# A nanobody interface with an Arthrobacter HPt domain

Target, an HPt domain-containing protein from Arthrobacter: MNTSSLPLVSMDSLRELEESLDGQSVLCRGFVHRYVQMWPQRLCRIKVAVNSHQWDEATEAALSLFSSSAMVGAEQLGQLAGDLVELLKQRHFEGASDYLAALALCGDRTAVELEDSYVQSTA

Starting nanobody (VHH): QLQLVESGGGLVQAGGSMRLSCAASGSLDEDLMGWHRQAPGKQRELVAAVMDDYTGDDDSVKGRFTISRDNTKNTVYLQMNSLKVEDTAVYYCARFDDPKREKIYWGQGTQVTVSS

Structure prediction before any mutation:
């Protein structure tokens, strides 16, 4: 997988989300802000499941992160979540565990970028 | 294939209340779900939306309509209070669950008629 070709956040995706909400940018920023607020809990859910060898729960937590990331245009984080899902489905558990540091770093950067570039910004 | 089925519409007096339901054939967890409405001769417009545990509504219904969902039943609700004649419309449930956000999946709609 090659996340280096993906943006951290896709502004085109955020524009599309706004359009789906009838152009209601305040509402859209509220949804994205909630995504940012939930990131620590989503990371914690994944780490706990992986570290306690609850592989089905880890897969569900990673899928949840994948889906929510796609909705808000978090493309790099979404790709890493998808990669983690594949590792878990292939039962490559040591690889999945090794992936957590990269996931955490990417998610932390993503949360800052969404907050700074979209949630706090007005177009 | 995801299917959305609305129910609960009908005739109600102005000032009254009504609850709409939208049952989905699949999981609704992190999906963006919404209620839209279309009055005669008007464009379809967003009324309320929910994603995860966050909800929002259009200013035209602020404080009167509440969206909620029950993931154990894969159902989204719209509680409508203090109904006005101008709330008369066909109400549609919508799901925006594609990771690429290419399509909105629509239900077939339920008629709400508010009489004065």
């Amino acid at each position: 997988m090659n996340t280096s070709s993906l943006p951290l956040v896709s502004m085109d995706s955020l524009r599309e989300l706004e359009e789906s909400l009838d152009g209601q940018s305040v509402l859209c920023r509220g949804f994205v802000h909630r995504y940012v607020q939930m990131w620590p809990q989503r990371l914690c859910r994944i780490k706990v499941a992986v570290n306690s060898h609850q592989w089905d729960e880890a897969t569900e937590a990673a899928l949840s992160l994948f889906s929510s990331s796609a909705m808000v245009g978090a493309e790099q984080l979404g790709q890493l979540a998808g990669d983690l899902v594949e590792l878990l489905k292939q039962r490559h558990f040591e690889g999945a565990s090794d992936y957590l540091a990269a996931l955490a770093l990417c998610g932390d950067r993503t949360a800052v970028e969404l907050e700074d570039s979209y949630v706090q910004s007005t177009a | 294939q995801l299917q959305l089925v609305e129910s609960g519409g009908g005739l109600v007096q102005a000032g009254g209340s009504m609850r709409l339901s939208c049952a989905a054939s699949g999981s609704l967890d992190e999906d963006l779900m919404g209620w839209h409405r279309q009055a005669p001769g008007k464009q379809r417009e967003l009324v309320a939306a929910v994603m995860d545990d966050y909800t929002g509504d259009d200013d035209s219904v602020k404080g009167r309509f509440t969206i909620s969902r029950d993931n154990t039943k894969n159902t989204v609700y719209l509680q409508m209070n203090s109904l006005k004649v101008e709330d008369t419309a066909v109400y549609y449930c919508a799901r925006f669950d594609d990771p690429k956000r290419e399509k909105i999946y629509w239900g077939q709609g339920t008629q709400v008629t508010v009489s004065s």

The site lay mostly on the target's helices. Its hydrophobic patch, formed by Leu21, Phe31 and Met71, was bordered by polar residues, including Gln24, Arg34, Arg42 and Ser64. The binder met it with all three CDR loops and with framework residue Leu46. Numbering is sequential along each chain, without an antibody scheme. All structures and changes in binding were computed, not measured in the lab.

## Around the hydrophobic patch

The first mutant changed binder Pro99 to Glu in CDR3, where the proline had only grazed target Ala70. It was a poorer predicted binder, and the starting design was kept. The mutant could not be placed reliably on the target. Proline restricts the backbone, so it may have helped by shaping the loop.

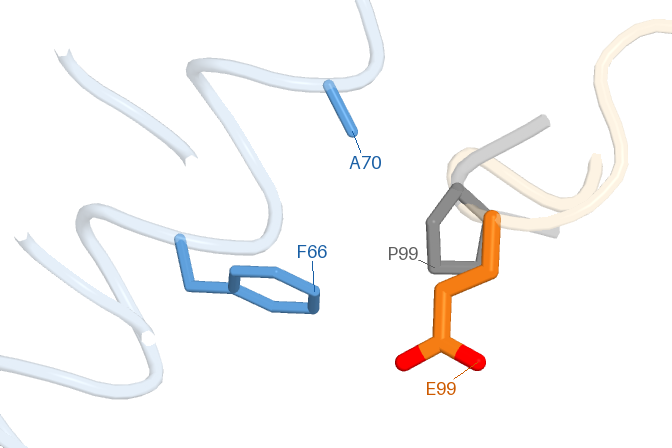
Binder Pro99 to Glu, laid onto the earlier pose near target Phe66 and Ala70, with the old side chain gray, the new one orange and target residues blue. Throughout, dashed lines are the polar contacts of just the one model drawn; the text counts only contacts that most of the models share.

In CDR1, binder Leu32 to Val shortened a side chain that had rested against target Leu21, Phe31 and Met71. The substitution was computed to be unfavorable and was set aside. No dependable pose emerged, though a shorter reach toward the patch could have been costly in this background.

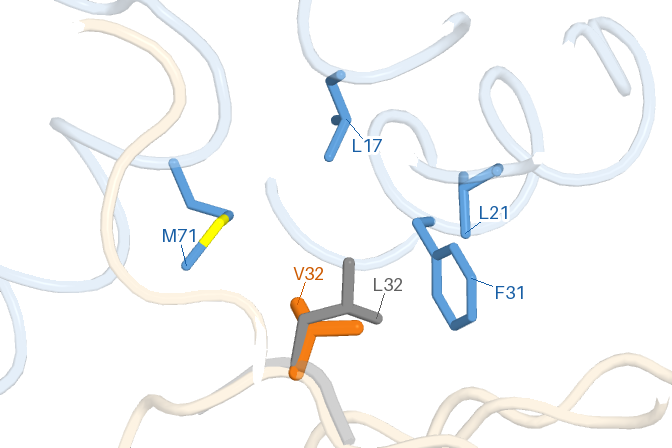
Binder Leu32 to Val, laid onto the earlier pose beside target Leu17, Leu21, Phe31 and Met71.

## CDR2 and its neighbors

Binder Asp58 to Thr replaced a residue that had hydrogen-bonded to target Gln24. The modelled interface improved, and this mutant became the best design so far. The threonine packed against the same glutamine. A small, neutral side chain may have suited this spot because it sheds water more easily than a carboxylate.

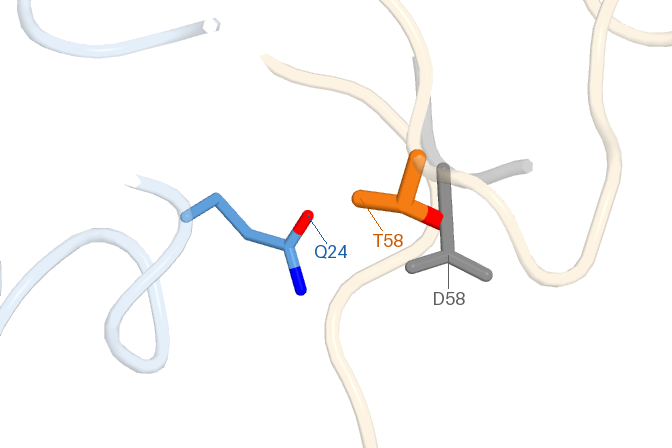
Binder Asp58 to Thr beside target Gln24.

The next mutant combined binder Tyr54 to Phe with Gly56 to Ser. The tyrosine had lain against target Gly30, Phe31 and Arg34, while the glycine had brushed target Leu27. The pair gave a predicted loss and was dropped. Without a trustworthy pose, the missing hydroxyl and the loss of glycine's backbone freedom both remained possible causes.

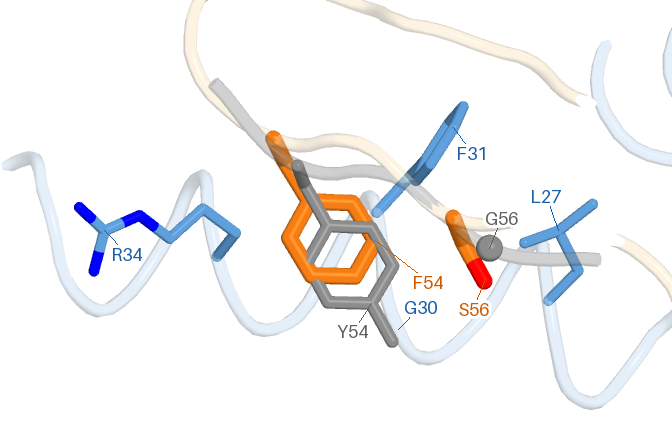
Binder Tyr54 to Phe and Gly56 to Ser, with target Leu27, Gly30, Phe31 and Arg34.

Binder Met51 to Gly removed a side chain that had touched target Phe31 and Met71. This was predicted to be harmful, so the methionine stayed. The mutant's placement was uncertain, but glycine would be expected to leave a gap over the hydrophobic patch and loosen the backbone.

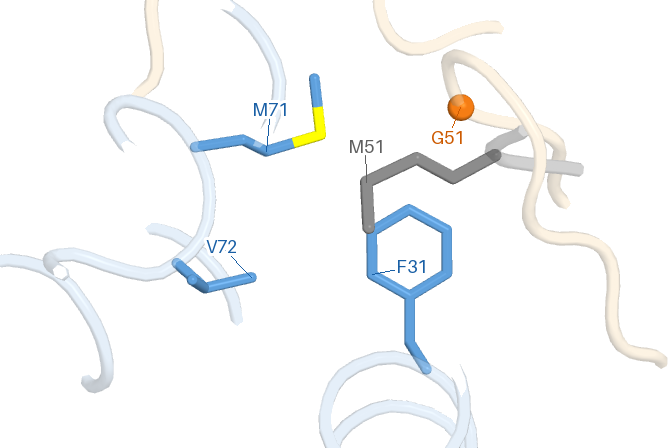
Binder Met51 to Gly, with target Phe31, Met71 and Val72.

Binder Leu32 to Val then appeared together with Asp52 to Thr. The leucine had contacted target Leu21, Phe31 and Met71, and the aspartate had formed a salt bridge with target Arg42. The result was a large predicted gain, and both substitutions joined Thr58 in the best design so far.

Binder Val32 still met target Phe31 and Met71, while binder Thr52 only skimmed target Arg34, Met38 and Arg42. Farther away, binder Phe96 gained packing against target Glu16 and Leu17, suggesting that the nanobody had settled differently. Valine alone had been unfavorable, which pointed toward the threonine or the combination, but Asp52 to Thr was never tried by itself.

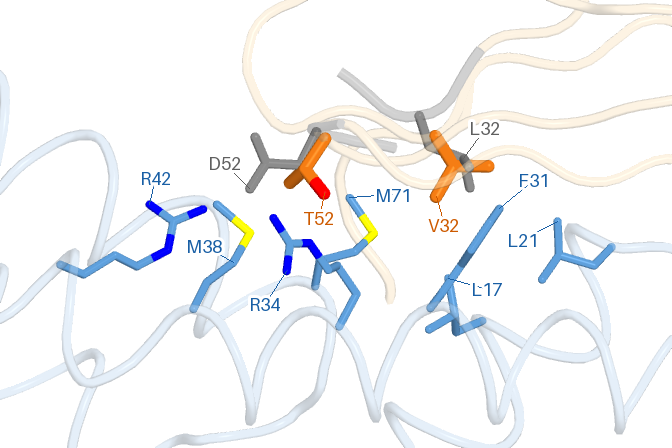
Binder Leu32 to Val and Asp52 to Thr, with target Leu21, Phe31, Arg34, Met38, Arg42 and Met71.

Binder Tyr54 to His was paired with Thr58 to Ile. The tyrosine had covered target Gly30, Phe31 and Arg34, and the threonine had sat against target Gln24. This mutant was a much poorer predicted binder and was not kept. It had no reliable pose, and either the smaller, more polar ring or the bulkier isoleucine could have been responsible.

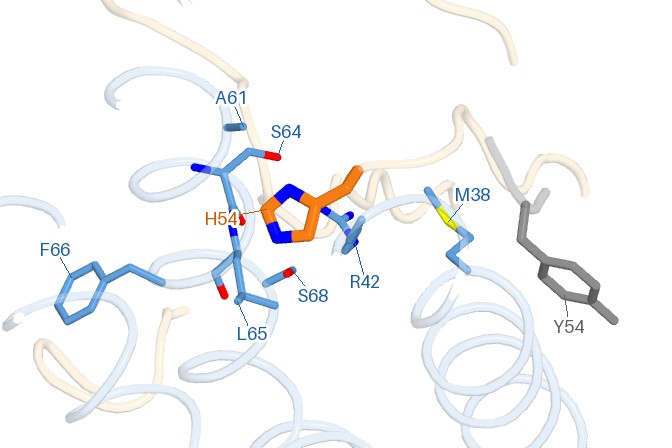
Binder Tyr54 to His, laid onto the earlier pose, with target residues including Met38, Arg42, Ser64 and Ser68.

## The polar border and the aromatic contact

Another mutant carried binder Gly56 to Ser and Glu102 to Met. The glycine had lightly touched target Leu27, and the glutamate had pressed against target Glu16 despite their like charges. The modelled interface deteriorated sharply, and neither change was retained. No clear pose explained the result. Both mutants containing Ser56 had lost ground, but each also carried another substitution.

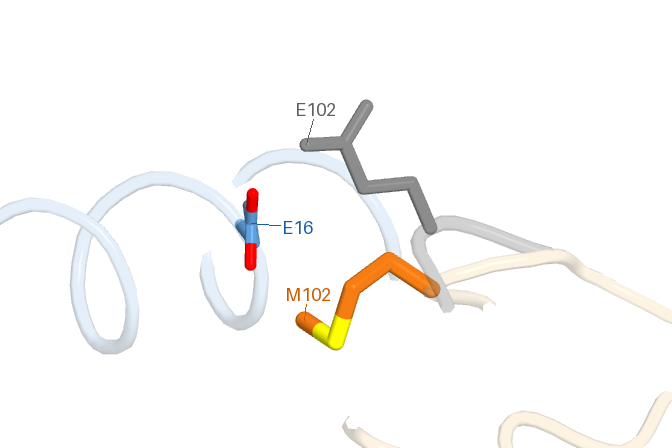
Binder Glu102 to Met beside target Glu16.

Binder Glu30 to Ile and Asp53 to Gly replaced two acidic residues. In the best design so far, the glutamate had a salt bridge to target Arg42, a hydrogen bond to target Ser64, and packing against target Ser64, Ser67 and Ser68. The aspartate had paired with target Arg34. The combination was computed to be highly unfavorable and was discarded. Its pose was unresolved, but leaving both arginines without their acidic partners was a plausible cause.

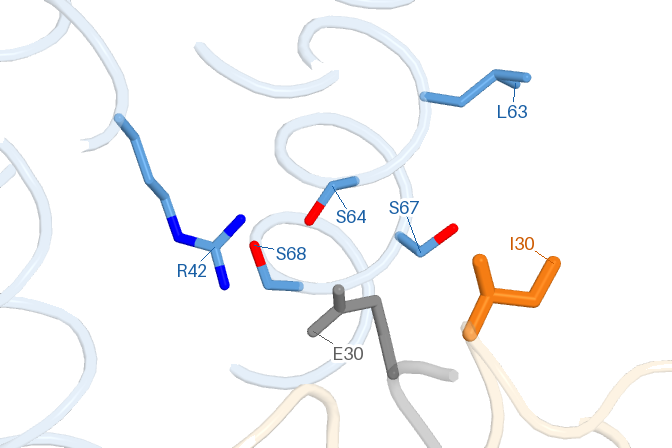
Binder Glu30 to Ile, with target Arg42, Leu63, Ser64, Ser67 and Ser68.

Binder Tyr54 to His came next with Ile104 to Val. The tyrosine had packed against target Gly30, Phe31 and Arg34, and the isoleucine against target Ser20. A large predicted loss followed, so both original residues stayed. Histidine kept the tyrosine's partners and binder Thr52 gained contact with target Met38, but valine made no lasting contact. Either smaller side chain may have fitted less snugly, since touching the same residues does not ensure covering them equally well.

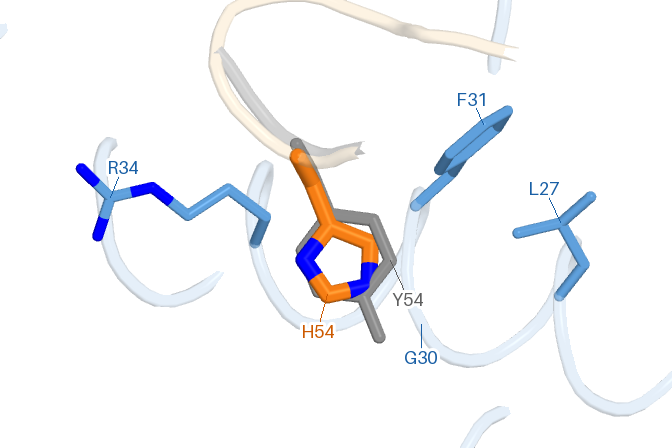
Binder Tyr54 to His, with target Leu27, Gly30, Phe31 and Arg34.

Binder Val50 to Tyr and Thr58 to Tyr put two rings into CDR2. The valine had scarcely reached target Phe31, and the threonine had leaned on target Gln24. The pair was predicted to be very harmful and was dropped. No convincing pose was obtained, perhaps because one or both rings were too large for the space.

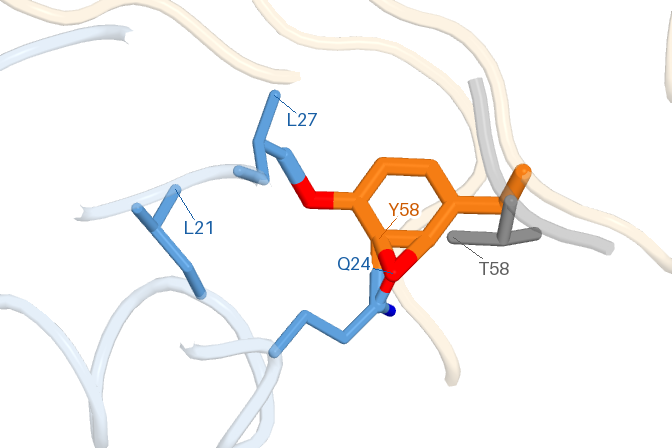
Binder Thr58 to Tyr, with target Leu21, Gln24 and Leu27.

Binder Tyr54 to Leu was combined with Thr58 to Asp, changing the ring over target Gly30, Phe31 and Arg34 and the side chain against target Gln24. The mutant was a far poorer predicted binder and was set aside. Its contacts could not be established. Aspartate had already compared unfavorably with threonine here, and losing the flat aromatic surface may have added to the cost.

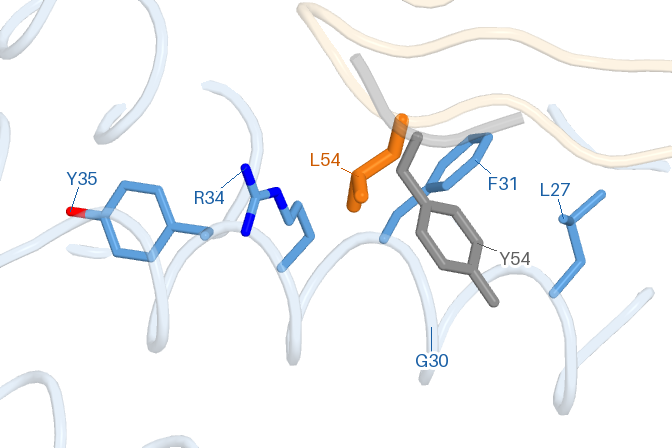
Binder Tyr54 to Leu, laid onto the earlier pose, with target Leu27, Gly30, Phe31, Arg34 and Tyr35.

## CDR3 and the target's glutamates

Binder Lys100 to Asn replaced a residue that had formed a salt bridge with target Glu75. The modelled interface deteriorated greatly, and lysine was retained. The asparagine only grazed target Glu16, and binder Glu30 lost its packing against target Ser68. The long, positive side chain may have helped position the nanobody, with effects beyond its own loop.

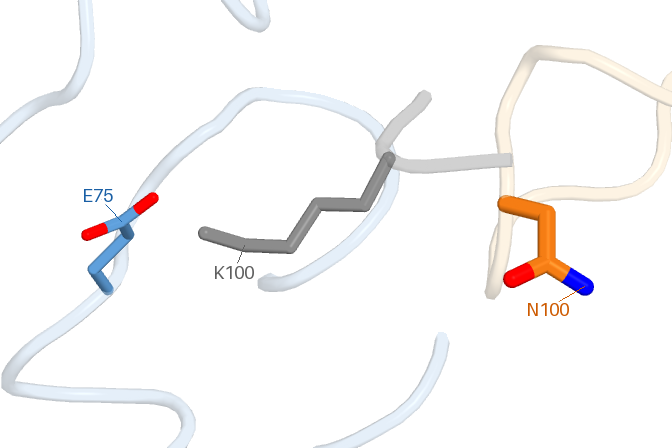
Binder Lys100 to Asn, with target Glu75.

Binder Phe96 to Thr was made alongside Asp98 to Ser. The phenylalanine had spanned target Glu16, Leu17, Ser20 and Met71, while the aspartate had just brushed that methionine. Together they were computed to be strongly unfavorable, and neither was kept.

The threonine held only target Ser20 and Met71, while the serine touched target Ser67 and hydrogen-bonded to its backbone. Binder Arg101 gained packing on target Ser13 and Met71 and a salt bridge to target Glu16, but binder Pro99 lost the packing it had by then acquired against target Ser13, Ala70 and Met71. The loop apparently rearranged, and its new contacts did not seem to repay the lost ones.

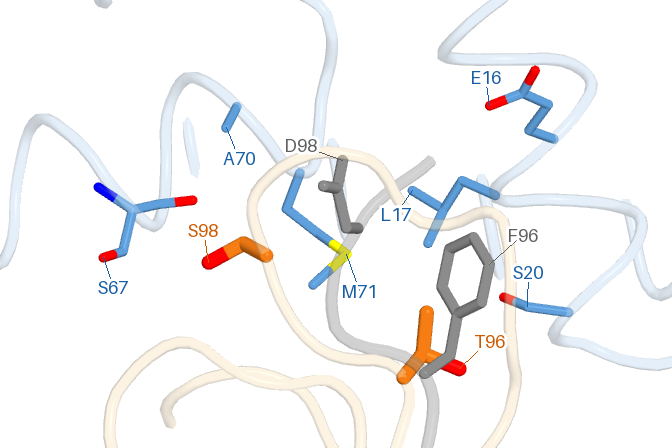
Binder Phe96 to Thr and Asp98 to Ser, with target Glu16, Leu17, Ser20, Ser67, Ala70 and Met71.

Binder Leu28 to Asn, in CDR1, was paired with Glu102 to Arg. The leucine had made no consistent target contact, and the glutamate had lain against the similarly charged target Glu16. This mutant was a better predicted binder and became the best design so far, carrying both changes forward.

The arginine packed against target Glu16 and formed a salt bridge with it, the asparagine made no steady contact, and binder Thr52 gained packing against target Met38. Turning repulsion into attraction was the likeliest explanation, although a contribution from binder Asn28 could not be excluded.

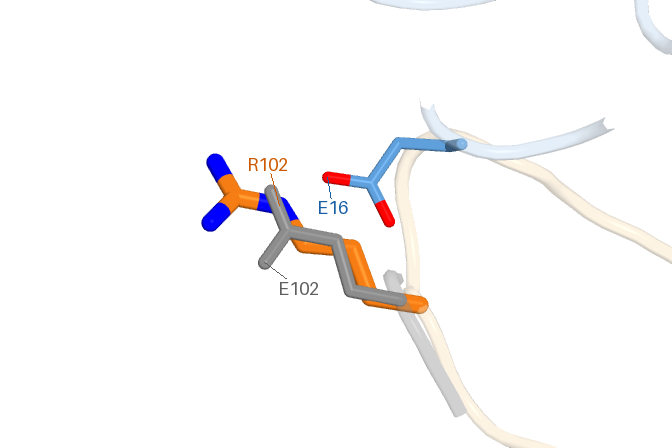
Binder Glu102 to Arg beside target Glu16.

## Contacts around the rim

Binder Asp53 to Asn and Thr58 to Ser altered the salt-bridge partner of target Arg34 and the packing partner of target Gln24. The outcome was a predicted loss, and the pair was dropped. Asparagine offered the arginine a hydrogen bond instead, and serine hardly reached the glutamine. The missing charge, the missing methyl group or both may have mattered.

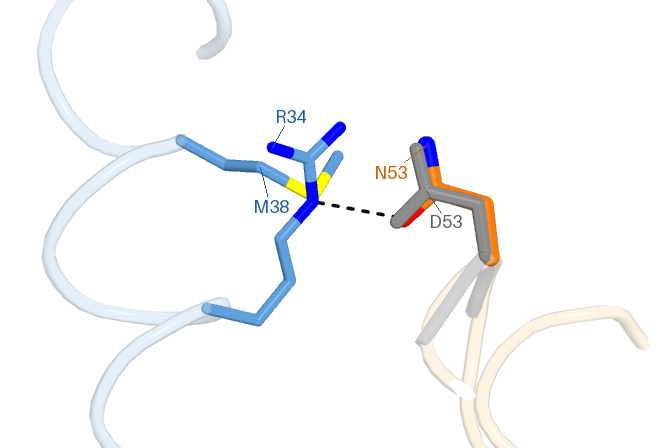
Binder Asp53 to Asn, with target Arg34 and Met38.

Binder Pro99 to Gly removed a ring that had nestled against target Ser13, Ala70 and Met71. It was predicted to be harmful, so proline stayed. Glycine made no stable contact, although binder Asp98 now met target Met71 and binder Arg102 hydrogen-bonded to the backbone of target Ser13 and Ala70. As with glutamate at this position, lost rigidity was a reasonable explanation, here joined by lost packing.

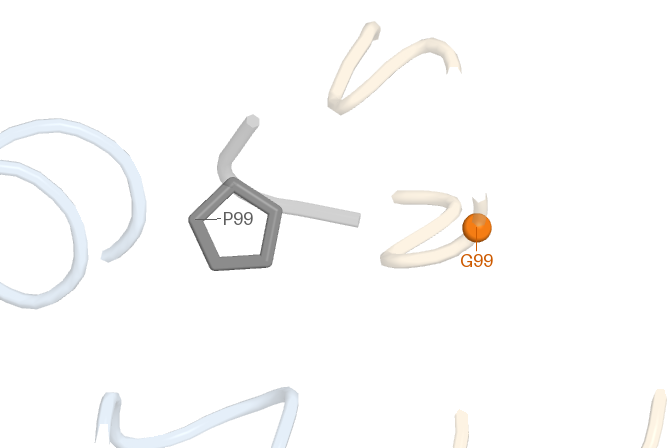
Binder Pro99 to Gly, with the old binder laid onto the new pose and no target residue near enough to draw.

Binder Glu30 to Asp shortened the acid that had paired with target Arg42, hydrogen-bonded to target Ser64 and touched target Ser67 and Ser68. The substitution was predicted to be harmless but offered no clear advantage, and glutamate was kept. Aspartate made all the same contacts, suggesting that the carboxylate mattered more than its exact reach.

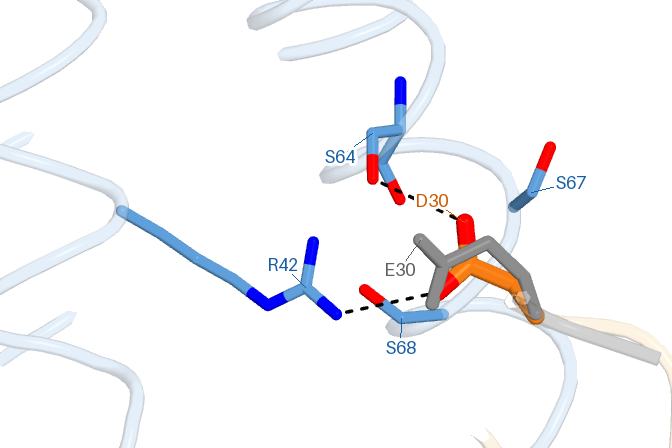
Binder Glu30 to Asp, with target Arg42, Ser64, Ser67 and Ser68.

Binder Asp53 to Ile was combined with Thr58 to Ser, again changing the partners of target Arg34 and Gln24. The modelled interface deteriorated markedly, and the mutant was discarded. Isoleucine found no steady partner, and serine only skimmed the glutamine. Binder Val32 lost target Phe31, binder Thr52 lost target Met38, and binder Tyr54 exchanged target Gly30 for Met38. The earlier mutant with Asn53 shared Ser58 and had lost less, so a polar partner for target Arg34 probably helped keep this region seated.

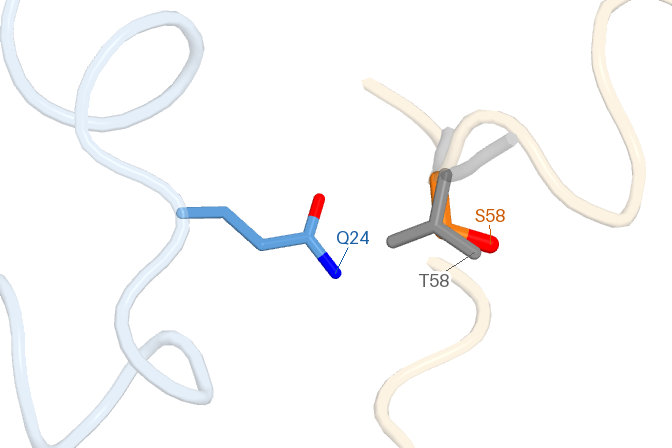
Binder Thr58 to Ser beside target Gln24.

## The whole interface

The best design overall carried Leu28 to Asn, Leu32 to Val, Asp52 to Thr, Asp58 to Thr and Glu102 to Arg. It was a far better predicted binder than the start, with a confidently modelled interface.

Final sequence: QLQLVESGGGLVQAGGSMRLSCAASGSNDEDVMGWHRQAPGKQRELVAAVMTDYTGDTDSVKGRFTISRDNTKNTVYLQMNSLKVEDTAVYYCARFDDPKRRKIYWGQGTQVTVSS

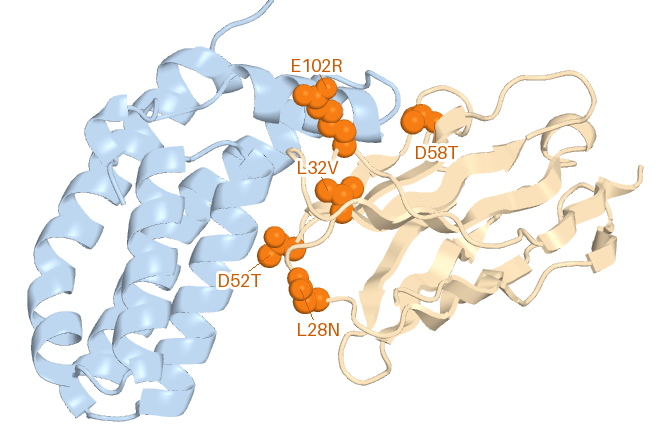
The whole final complex, with the target pale blue, the binder pale orange and side chains that differ from the start as orange spheres.

The predictions favored a binder that covered target Phe31 and Met71 with nonpolar side chains, supplied here by Val32, Ala49 and Met51, while framework Leu46 met target Leu21 and Asp22. Aromatic rings flanked this center, with binder Tyr54 over target Gly30, Phe31 and Arg34, and binder Phe96 across target Glu16, Leu17, Ser20 and Met71. The binder's rigid Pro99 and hydrophobic Ile104 extended the packing.

Around that center, the predictions favored complementary charges: either acid at binder position 30 for target Arg42, aspartate at 53 for target Arg34, and arginine at 102 for target Glu16. Lysine was preferred to asparagine at binder position 100, although its salt bridge was not among the final contacts. Small, neutral threonines suited binder positions 52 and 58, so not every possible salt bridge was needed.

Several of these preferences rested on paired substitutions and were therefore tentative. Taken together, the predictions argued against stripping the binder's Met51 or Pro99, replacing its aromatic residues at 54 and 96, putting bulky groups at 50 and 58, or removing the charges at 30, 53 and 100.